A nanobody against a pigeon glutaredoxin-like protein

The target was a glutaredoxin-like protein from the rock pigeon, Columba livia, or possibly one domain of it.

Target sequence: MVLCFLSRTLQLGRYSCSPLGRHLCSTSTNKPVLTLFTKKPCPLCDEAMEVLEPYKKRFVLQEVDITLPENSAWYDKYKYDIPVFHLNGKFLMKHQVDIQKFEDQLMKLELQDDGNQ

The site spanned strands, loops and helices on the target's surface. The binder was a nanobody of 114 residues.

Starting design: QVQLQESGGGLVQAGGSLRLSCAASGSSEKFFSMGWYRQAPGKQREFVAISINDPEVLAGSVKGRFTISRDNAKNTVYLQMNSLEPEDTAVYYCNVNDVDGEYWGQGTQVTVSA

Backbone model:
């Protein structure tokens, strides 16, 4: 039945997301989520993402545009700090990519996942 | 002044299930992320799962056994733990973040006996 919140129509209707339960349309991943707090335009954000390009397969990117009305609290907090990065919901770095810190945190999570017998 | 109320921990035999809950109160703000960490005796605190509304992230060590969900209307996050093993024994901590900061629960003990 409906599996996403994009549309309730019958066109993709059996293929539309159910409005029930948050779980029905959620995706699940075991890759870390990197959240970029950004705006448009943001040349420093673009530069930061170029630095992170080699790592793109090791995380899921989530962008939060701080200028949107629903994000005004983030605008108030981060407007002078963009780009700001959170990893799995927790602050990681701002202004520029600290590649050593990013890689260390990424490896820490990956090593935890590779825990053996 | 966010307050976190954890529940659902306890003692269970290997192969059993538990469902942890963490309800946040004392704020009308939406939480950006809600999730779970755990710390076994003598080990560092480690990531278990977090919900950022989409996607949900689970540590590889609990893949296929645990699921995370949240009810934004109740500001509550859940961890469904199935096929529990003795290695899952730990204090489980609720972790939530909003724009103002990071908040931790007091922890709930989960003990899985062989």
């Amino acid at each position: 039945m409906v599996l996403c919140f994009l549309s309730r129509t019958l066109q993709l209707g059996r293929y539309s997301c159910s409005p029930l339960g948050r779980h029905l349309c959620s995706t699940s991943t075991n890759k870390p989520v990197l959240t970029l707090f950004t705006k448009k335009p943001c040349p420093l954000c673009d530069e930061a993402m170029e630095v992170l390009e080699p790592y793109k397969k090791r995380f899921v990117l989530q962008e939060v545009d701080i200028t949107l009305p629903e994000n005004s609290a983030w605008y108030d907090k981060y407007k002078y700090d963009i780009p700001v990065f959170h990893l799995n919901g927790k602050f990681l770095m701002k202004h520029q990519v600290d590649i050593q810190k990013f890689e260390d945190q990424l490896m820490k999570l990956e090593l935890q996942d590779d825990g053996n017998q | 002044q966010v307050q976190l109320q954890e529940s659902g921990g306890g003692l269970v035999q290997a192969g059993g299930s538990l469902r942890l809950s963490c309800a946040a109160s004392g704020s009308s703000e939406k939480f950006f992320s809600m999730g779970w960490y755990r710390q076994a005796p003598g080990k560092q605190r480690e990531f278990v799962a977090i919900s950022i509304n989409d996607p949900e992230v689970l540590a590889g060590s609990v893949k296929g056994r645990f699921t995370i969900s949240r009810d934004n209307a109740k500001n509550t996050v859940y961890l469904q733990m199935n096929s529990l093993e003795p290695e899952d024994t730990a204090v489980y901590y609720c972790n939530v973040n909003d724009v103002d900061g990071e908040y931790w629960g007091q922890g709930t003990q989960v003990t899985v006996s062989a």

Residues are numbered sequentially along each chain, without an antibody numbering scheme. All structures were modelled, and whether a mutation strengthened, weakened or maintained binding was decided by computation, without measurement.

At the start, the binder's CDR2 loop ran alongside target T27 and T29, pairing backbone to backbone, and rested on target V33 and N88. F32 in CDR1 lay against target T35, W74 and G89. CDR3 reached target A73, W74, K77 and K90, while the framework met target L109, Q112 and D113. Each variant was built on and compared with the best design so far, called the reference. Mutations always refer to the binder.

1. L58->V was predicted to leave binding about the same. This CDR2 residue hydrogen-bonded to target T29 through its backbone, and valine kept that bond, which may explain why the side chain mattered little. The starting design remained the reference.

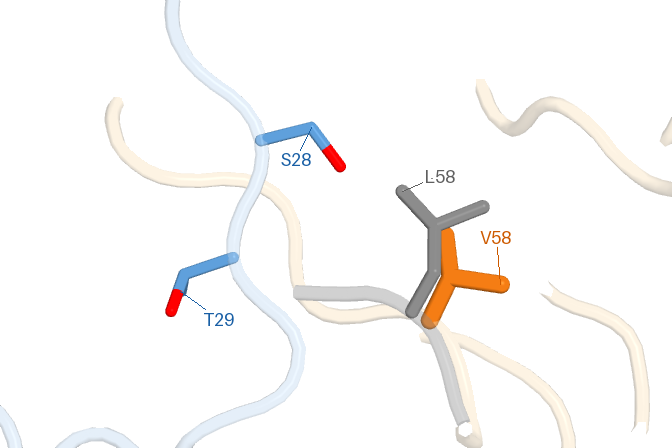
L58->V beside target S28 and T29, with the old side chain in gray, the new one in orange and the target in blue, as in all close-ups. In every panel, a dashed line is a polar contact in that particular model; the text goes by what most predictions agree on, which may be fewer bonds.

2. I50->Y + I52->Y + V57->R + V99->I was predicted to diminish binding sharply. The original residues had covered target V33 and N88 from CDR2, and A73, W74 and K77 from CDR3. The variant could not be placed reliably on the target. Larger side chains may have overcrowded the interface, but no single mutation could be blamed, and all were dropped.

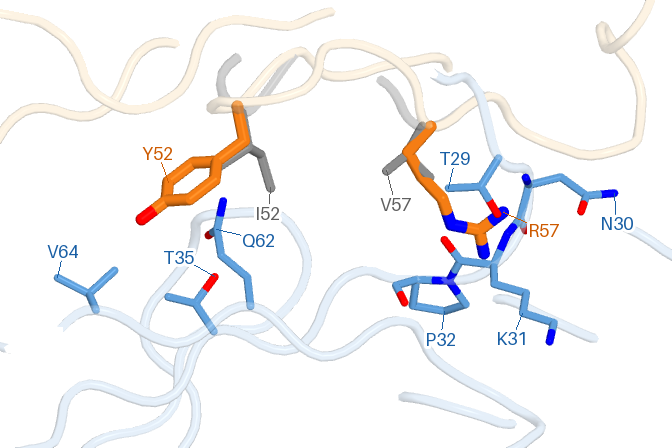
V57->R and I52->Y overlaid on the reference pose, near target T29 to P32, T35, Q62 and V64.

3. V99->P was expected to make little difference. In CDR3, proline preserved the packing against target A73 and W74 and the backbone hydrogen bond to K77, giving up only the packing against K77. A compact nonpolar ring seemed an adequate substitute for valine, but the reference stood.

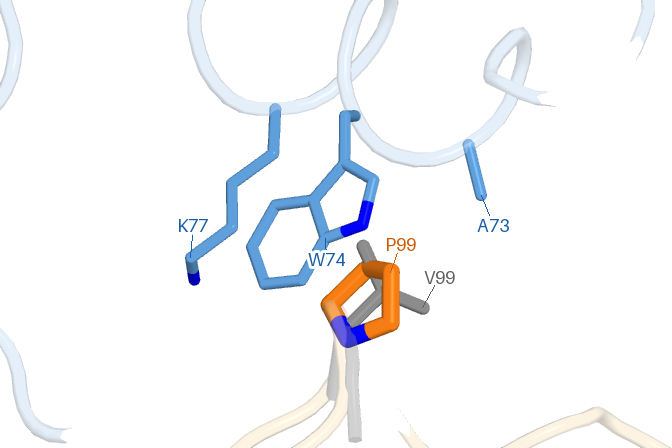
V99->P with target A73, W74 and K77.

4. V57->F was expected to hurt. Valine had rested on target V33, whereas phenylalanine found no lasting contact and the binder shifted. Binder I52 gained a backbone hydrogen bond to target Q62, but binder E56 lost its pairing with target T27. The ring was probably too large for this part of CDR2, and valine stayed.

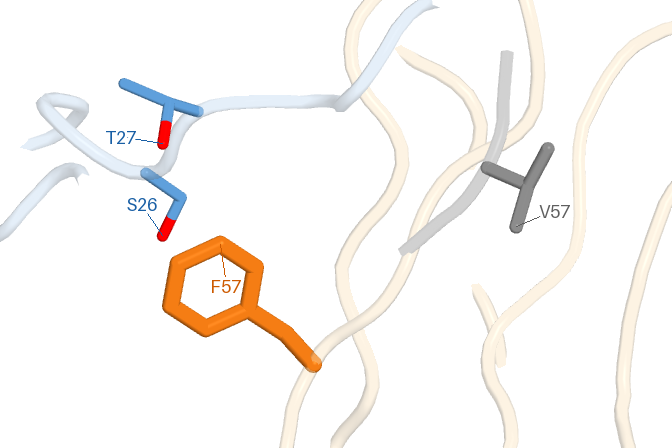
V57->F near target S26 and T27, with the old binder overlaid on the new pose.

5. E56->K + N97->D left predicted binding essentially unchanged. In CDR2, lysine kept the backbone pairing with target T29, lost that with T27 and leaned on S28. In CDR3, aspartate only grazed target G89 and K90, as asparagine had. Elsewhere, binder Y37 and I52 gained contacts while binder F47 left target L109. Gains and losses may have cancelled, and neither mutation was kept.

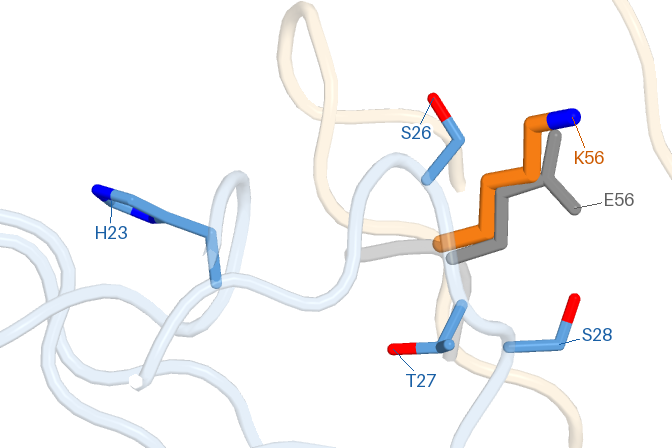
E56->K with target H23, S26, T27 and S28.

6. V57->L was expected to give a weaker binder. Valine's contact with target V33 gave way to a model with no dependable binding position. Leucine is similarly hydrophobic but longer, so, as with phenylalanine, the likely problem was room. The reference was unchanged.

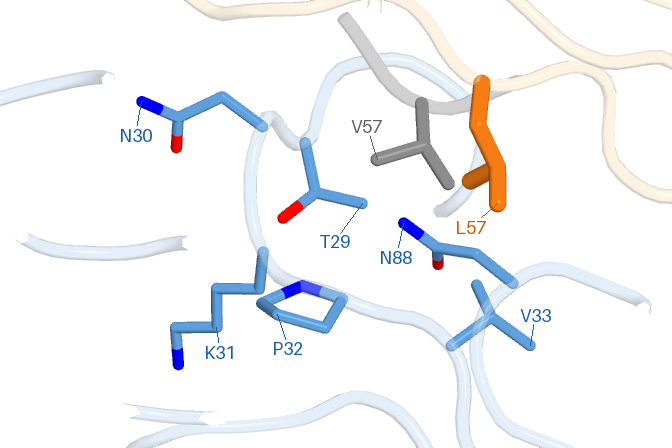
V57->L with target T29 to P32, V33 and N88.

7. P55->I was predicted to boost binding. Proline in CDR2 had touched target T29 and V33; isoleucine kept V33 and reached Q62. Binder I52 also gained a backbone hydrogen bond to target Q62 and contact with G89, and binder Y37 met target K90. Those secondary gains had appeared without benefit in variant 5, so isoleucine's own fit against the strands was the likelier cause. This variant became the reference.

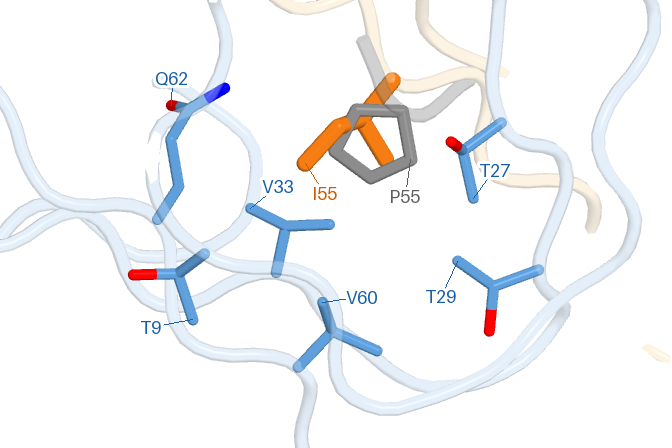
P55->I with target T9, T27, T29, V33, V60 and Q62.

8. F31->P + N53->L was expected to be a much stronger binder. Asparagine in CDR2 had only brushed target Q62 and V64, whereas leucine settled against Q62. Position 31 in CDR1 made no consistent contact before or after, but neighbouring F32 gained target H86. Binder N97 now lay against target G89, which binder I52 left. Leucine may have improved the packing and proline may have stiffened CDR1, though their contributions were not separated. Both were carried forward.

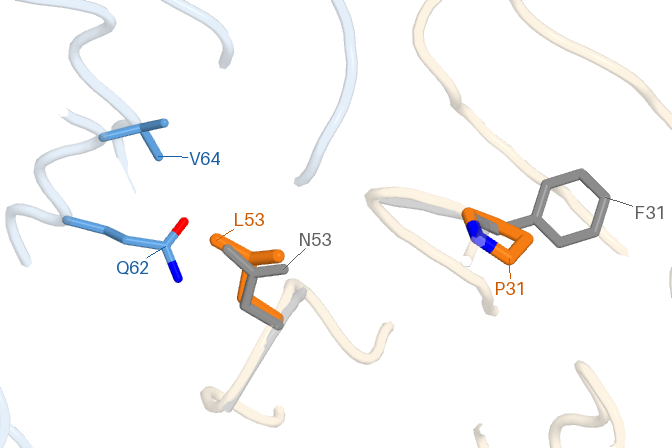
N53->L and F31->P, with target Q62 and V64.

9. D54->V was predicted to diminish binding. Both residues paired with target T27 through the backbone, and the only loss was between binder framework K63 and target N30. The contacts did not clearly explain the result, though aspartate may have suited the shape or solvent exposure of CDR2 better. It was retained.

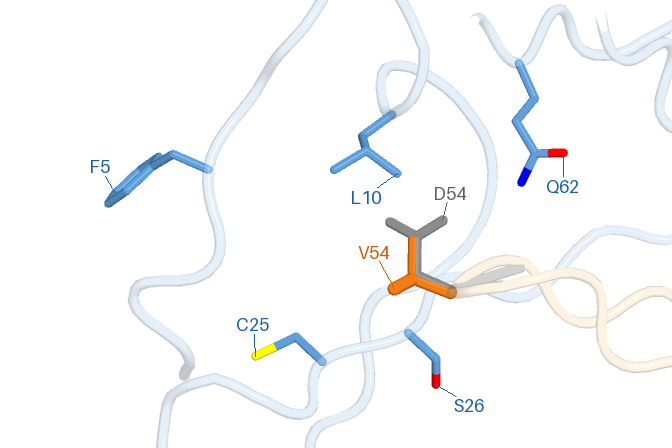
D54->V with target F5, L10, C25, S26 and Q62.

10. I55->E + E56->T + A59->H + E102->Y was expected to hurt badly. Position 55 kept target V33 but lost Q62. Position 56 lost its contacts with target S26 and its pairing with T27 and T29, and binder D54 also came away from T27. In CDR3, tyrosine still touched target K90 but could not form glutamate's salt bridge. Histidine at the end of CDR2 gained contacts with target Q112 and D113, evidently too little to offset the loosened pairing and lost charge interaction. Nothing was kept.

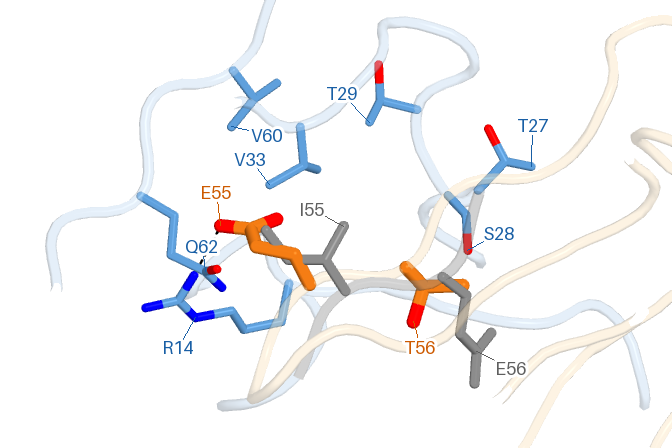
I55->E and E56->T with target R14, T27 to T29, V33, V60 and Q62.

11. I52->V + E56->L + V57->S + V99->P was expected to help. Valine at 52 preserved isoleucine's contacts with target V33, N88 and Q62. Leucine at 56 gave up target S26 for S28 while maintaining the backbone pairing. Serine traded packing on target V33 for a hydrogen bond to the backbone of K31, plausibly a good use of a cramped position. Proline behaved as in variant 3, and binder F47 gained target N88. No mutation could be credited alone, and all entered the new reference.

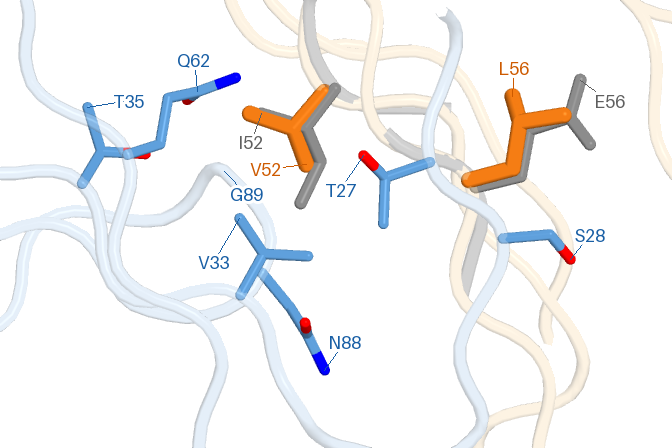
I52->V and E56->L with target T27, S28, V33, T35, Q62, N88 and G89.

12. V52->P + A59->G was expected to be a far weaker binder. Valine had packed against target V33 and N88 and hydrogen-bonded to Q62 through its backbone, while alanine had only skimmed Q112 and D113. No reliable complex emerged. Proline restricts the backbone and lacks an amide hydrogen, and glycine adds flexibility, so either could have disturbed CDR2. Both were discarded.

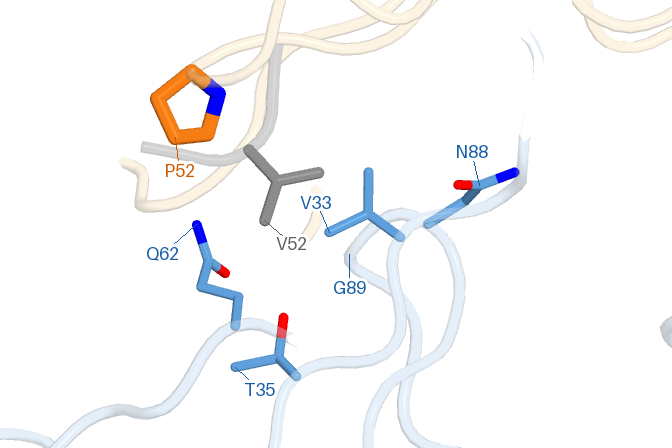
V52->P overlaid on the reference pose, with target V33, T35, Q62, N88 and G89.

13. L53->I was predicted to preserve binding. Isoleucine lay against target Q62 just as leucine had, suggesting that a hydrophobic side chain of this size served with either branching pattern. Leucine stayed in the reference.

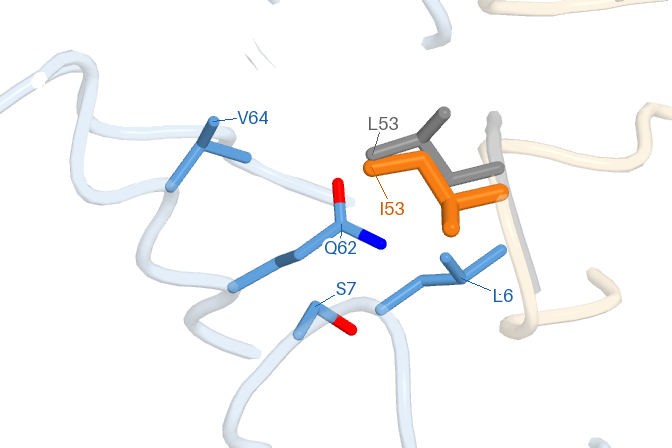
L53->I with target L6, S7, Q62 and V64.

14. V52->A + D98->F was predicted to diminish binding. Alanine kept the backbone bond to target Q62 but no longer reached V33 or N88. In CDR3, phenylalanine made only glancing contact with target W74, like aspartate before it. Lost packing at 52 was the more apparent explanation, though it was not isolated, and the reference held.

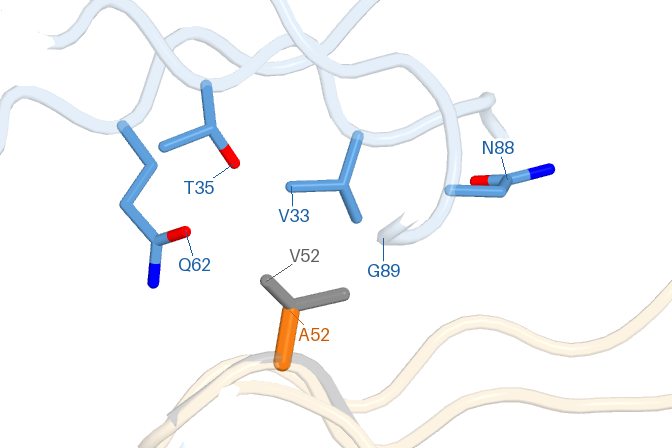
V52->A with target V33, T35, Q62, N88 and G89.

15. L56->M + A59->H was expected neither to help nor to hurt appreciably. Methionine maintained the pairing with target T27 and T29 but left S28. Histidine packed against target Q112 and hydrogen-bonded to the backbone of L109, while binder G60 lost its bond to target D113. This looked like an even exchange, and it was not adopted.

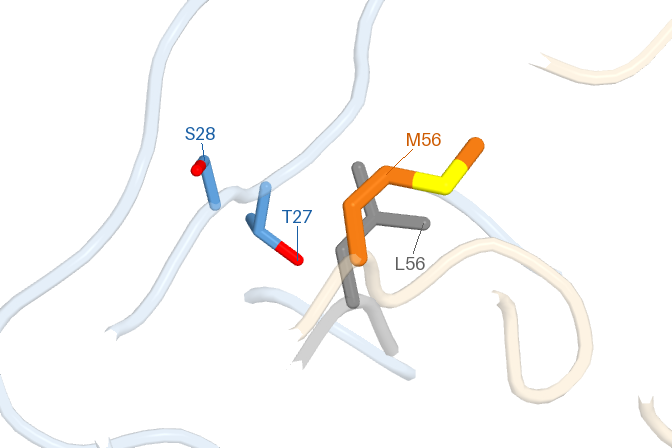
L56->M with target T27 and S28.

16. A59->L + D98->G barely altered predicted binding. Leucine lay more fully against target Q112 and D113 than alanine had, and glycine remained at the fringe of W74. Binder K63 lost target N30. Extra contact with this polar stretch of helix apparently bought little, so the reference stayed.

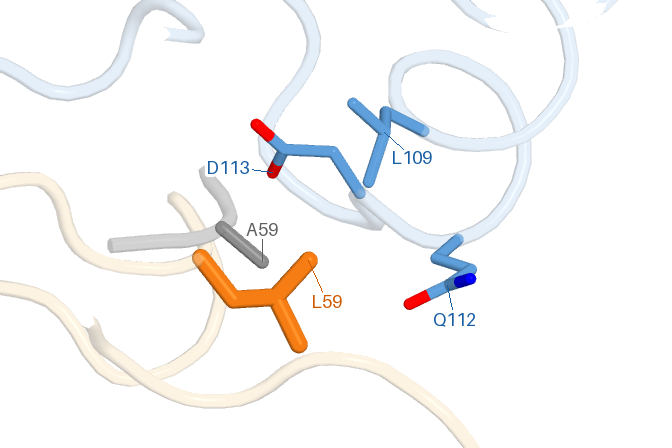
A59->L with target L109, Q112 and D113.

17. D54->I + L58->N + A59->R + N97->Y was expected to give a weaker binder. Positions 54 and 58 kept their backbone bonds to target T27 and T29. Arginine engaged target Q112, tyrosine spread from G89 onto W74, H86 and K90, and binder K63 lost target N30. The largely richer contacts did not explain the decline. A branched hydrophobic residue at 54 echoed variant 9, making it a suspect, and the set was dropped.

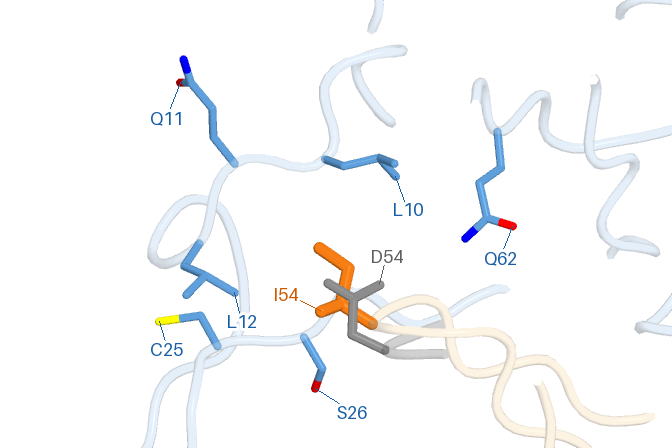
D54->I with target L10, Q11, L12, C25, S26 and Q62.

18. F32->L + A59->S was predicted to bind about as well as the reference. In CDR1, leucine retained phenylalanine's contacts with target F37, W74, H86 and G89 but lost T35. Serine added a hydrogen bond to target D113. An aromatic ring at 32 therefore seemed dispensable, at least alongside this serine. Neither mutation was adopted.

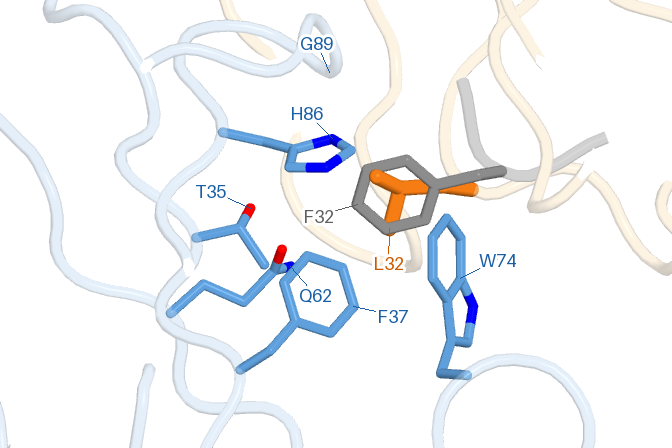
F32->L with target T35, F37, Q62, W74, H86 and G89.

The best design overall was variant 11, carrying F31->P + I52->V + N53->L + P55->I + E56->L + V57->S + V99->P. It was expected to be a much stronger binder than the starting design, and its interface was modelled with confidence.

Final design: QVQLQESGGGLVQAGGSLRLSCAASGSSEKPFSMGWYRQAPGKQREFVAISVLDILSLAGSVKGRFTISRDNAKNTVYLQMNSLEPEDTAVYYCNVNDPDGEYWGQGTQVTVSA

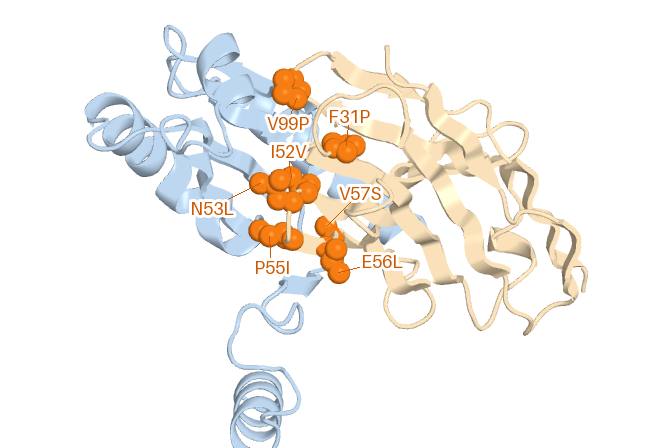
The whole final complex, with the target in pale blue, the binder in pale orange and side chains that differ from the start as orange spheres.

The predictions favored a binder whose CDR2 paired with the backbone of target T27 and T29 through positions 54, 56 and 58, and covered the neighbouring strands with medium-sized hydrophobic side chains. That meant valine or isoleucine at 52 against target V33 and N88, leucine or isoleucine at 53 against Q62, and isoleucine at 55 against V33, V60 and Q62. They favored aspartate at 54 and a small residue at 57, where serine could reach the backbone of target K31. Proline at 31 accompanied the largest gain without steadily touching the target.

Around this core, the favored design placed a sizeable hydrophobic residue at 32 against the aromatic patch of target F37, W74 and H86, a compact nonpolar residue at 99 against A73 and W74, and glutamate at 102 opposite K90. Binder I50 rested on target N88, and framework E46, F47 and G60 held the helix bearing target L109, Q112 and D113. Position 59 accepted varied side chains without a clear predicted gain.

The predictions argued most directly against bulk at 57 and valine at 54. With less certainty, because other mutations came along, they also disfavored alanine, proline or tyrosine at 52, isoleucine at 54, glutamate at 55, and combinations that loosened the CDR2 backbone pairing or removed the salt bridge to target K90.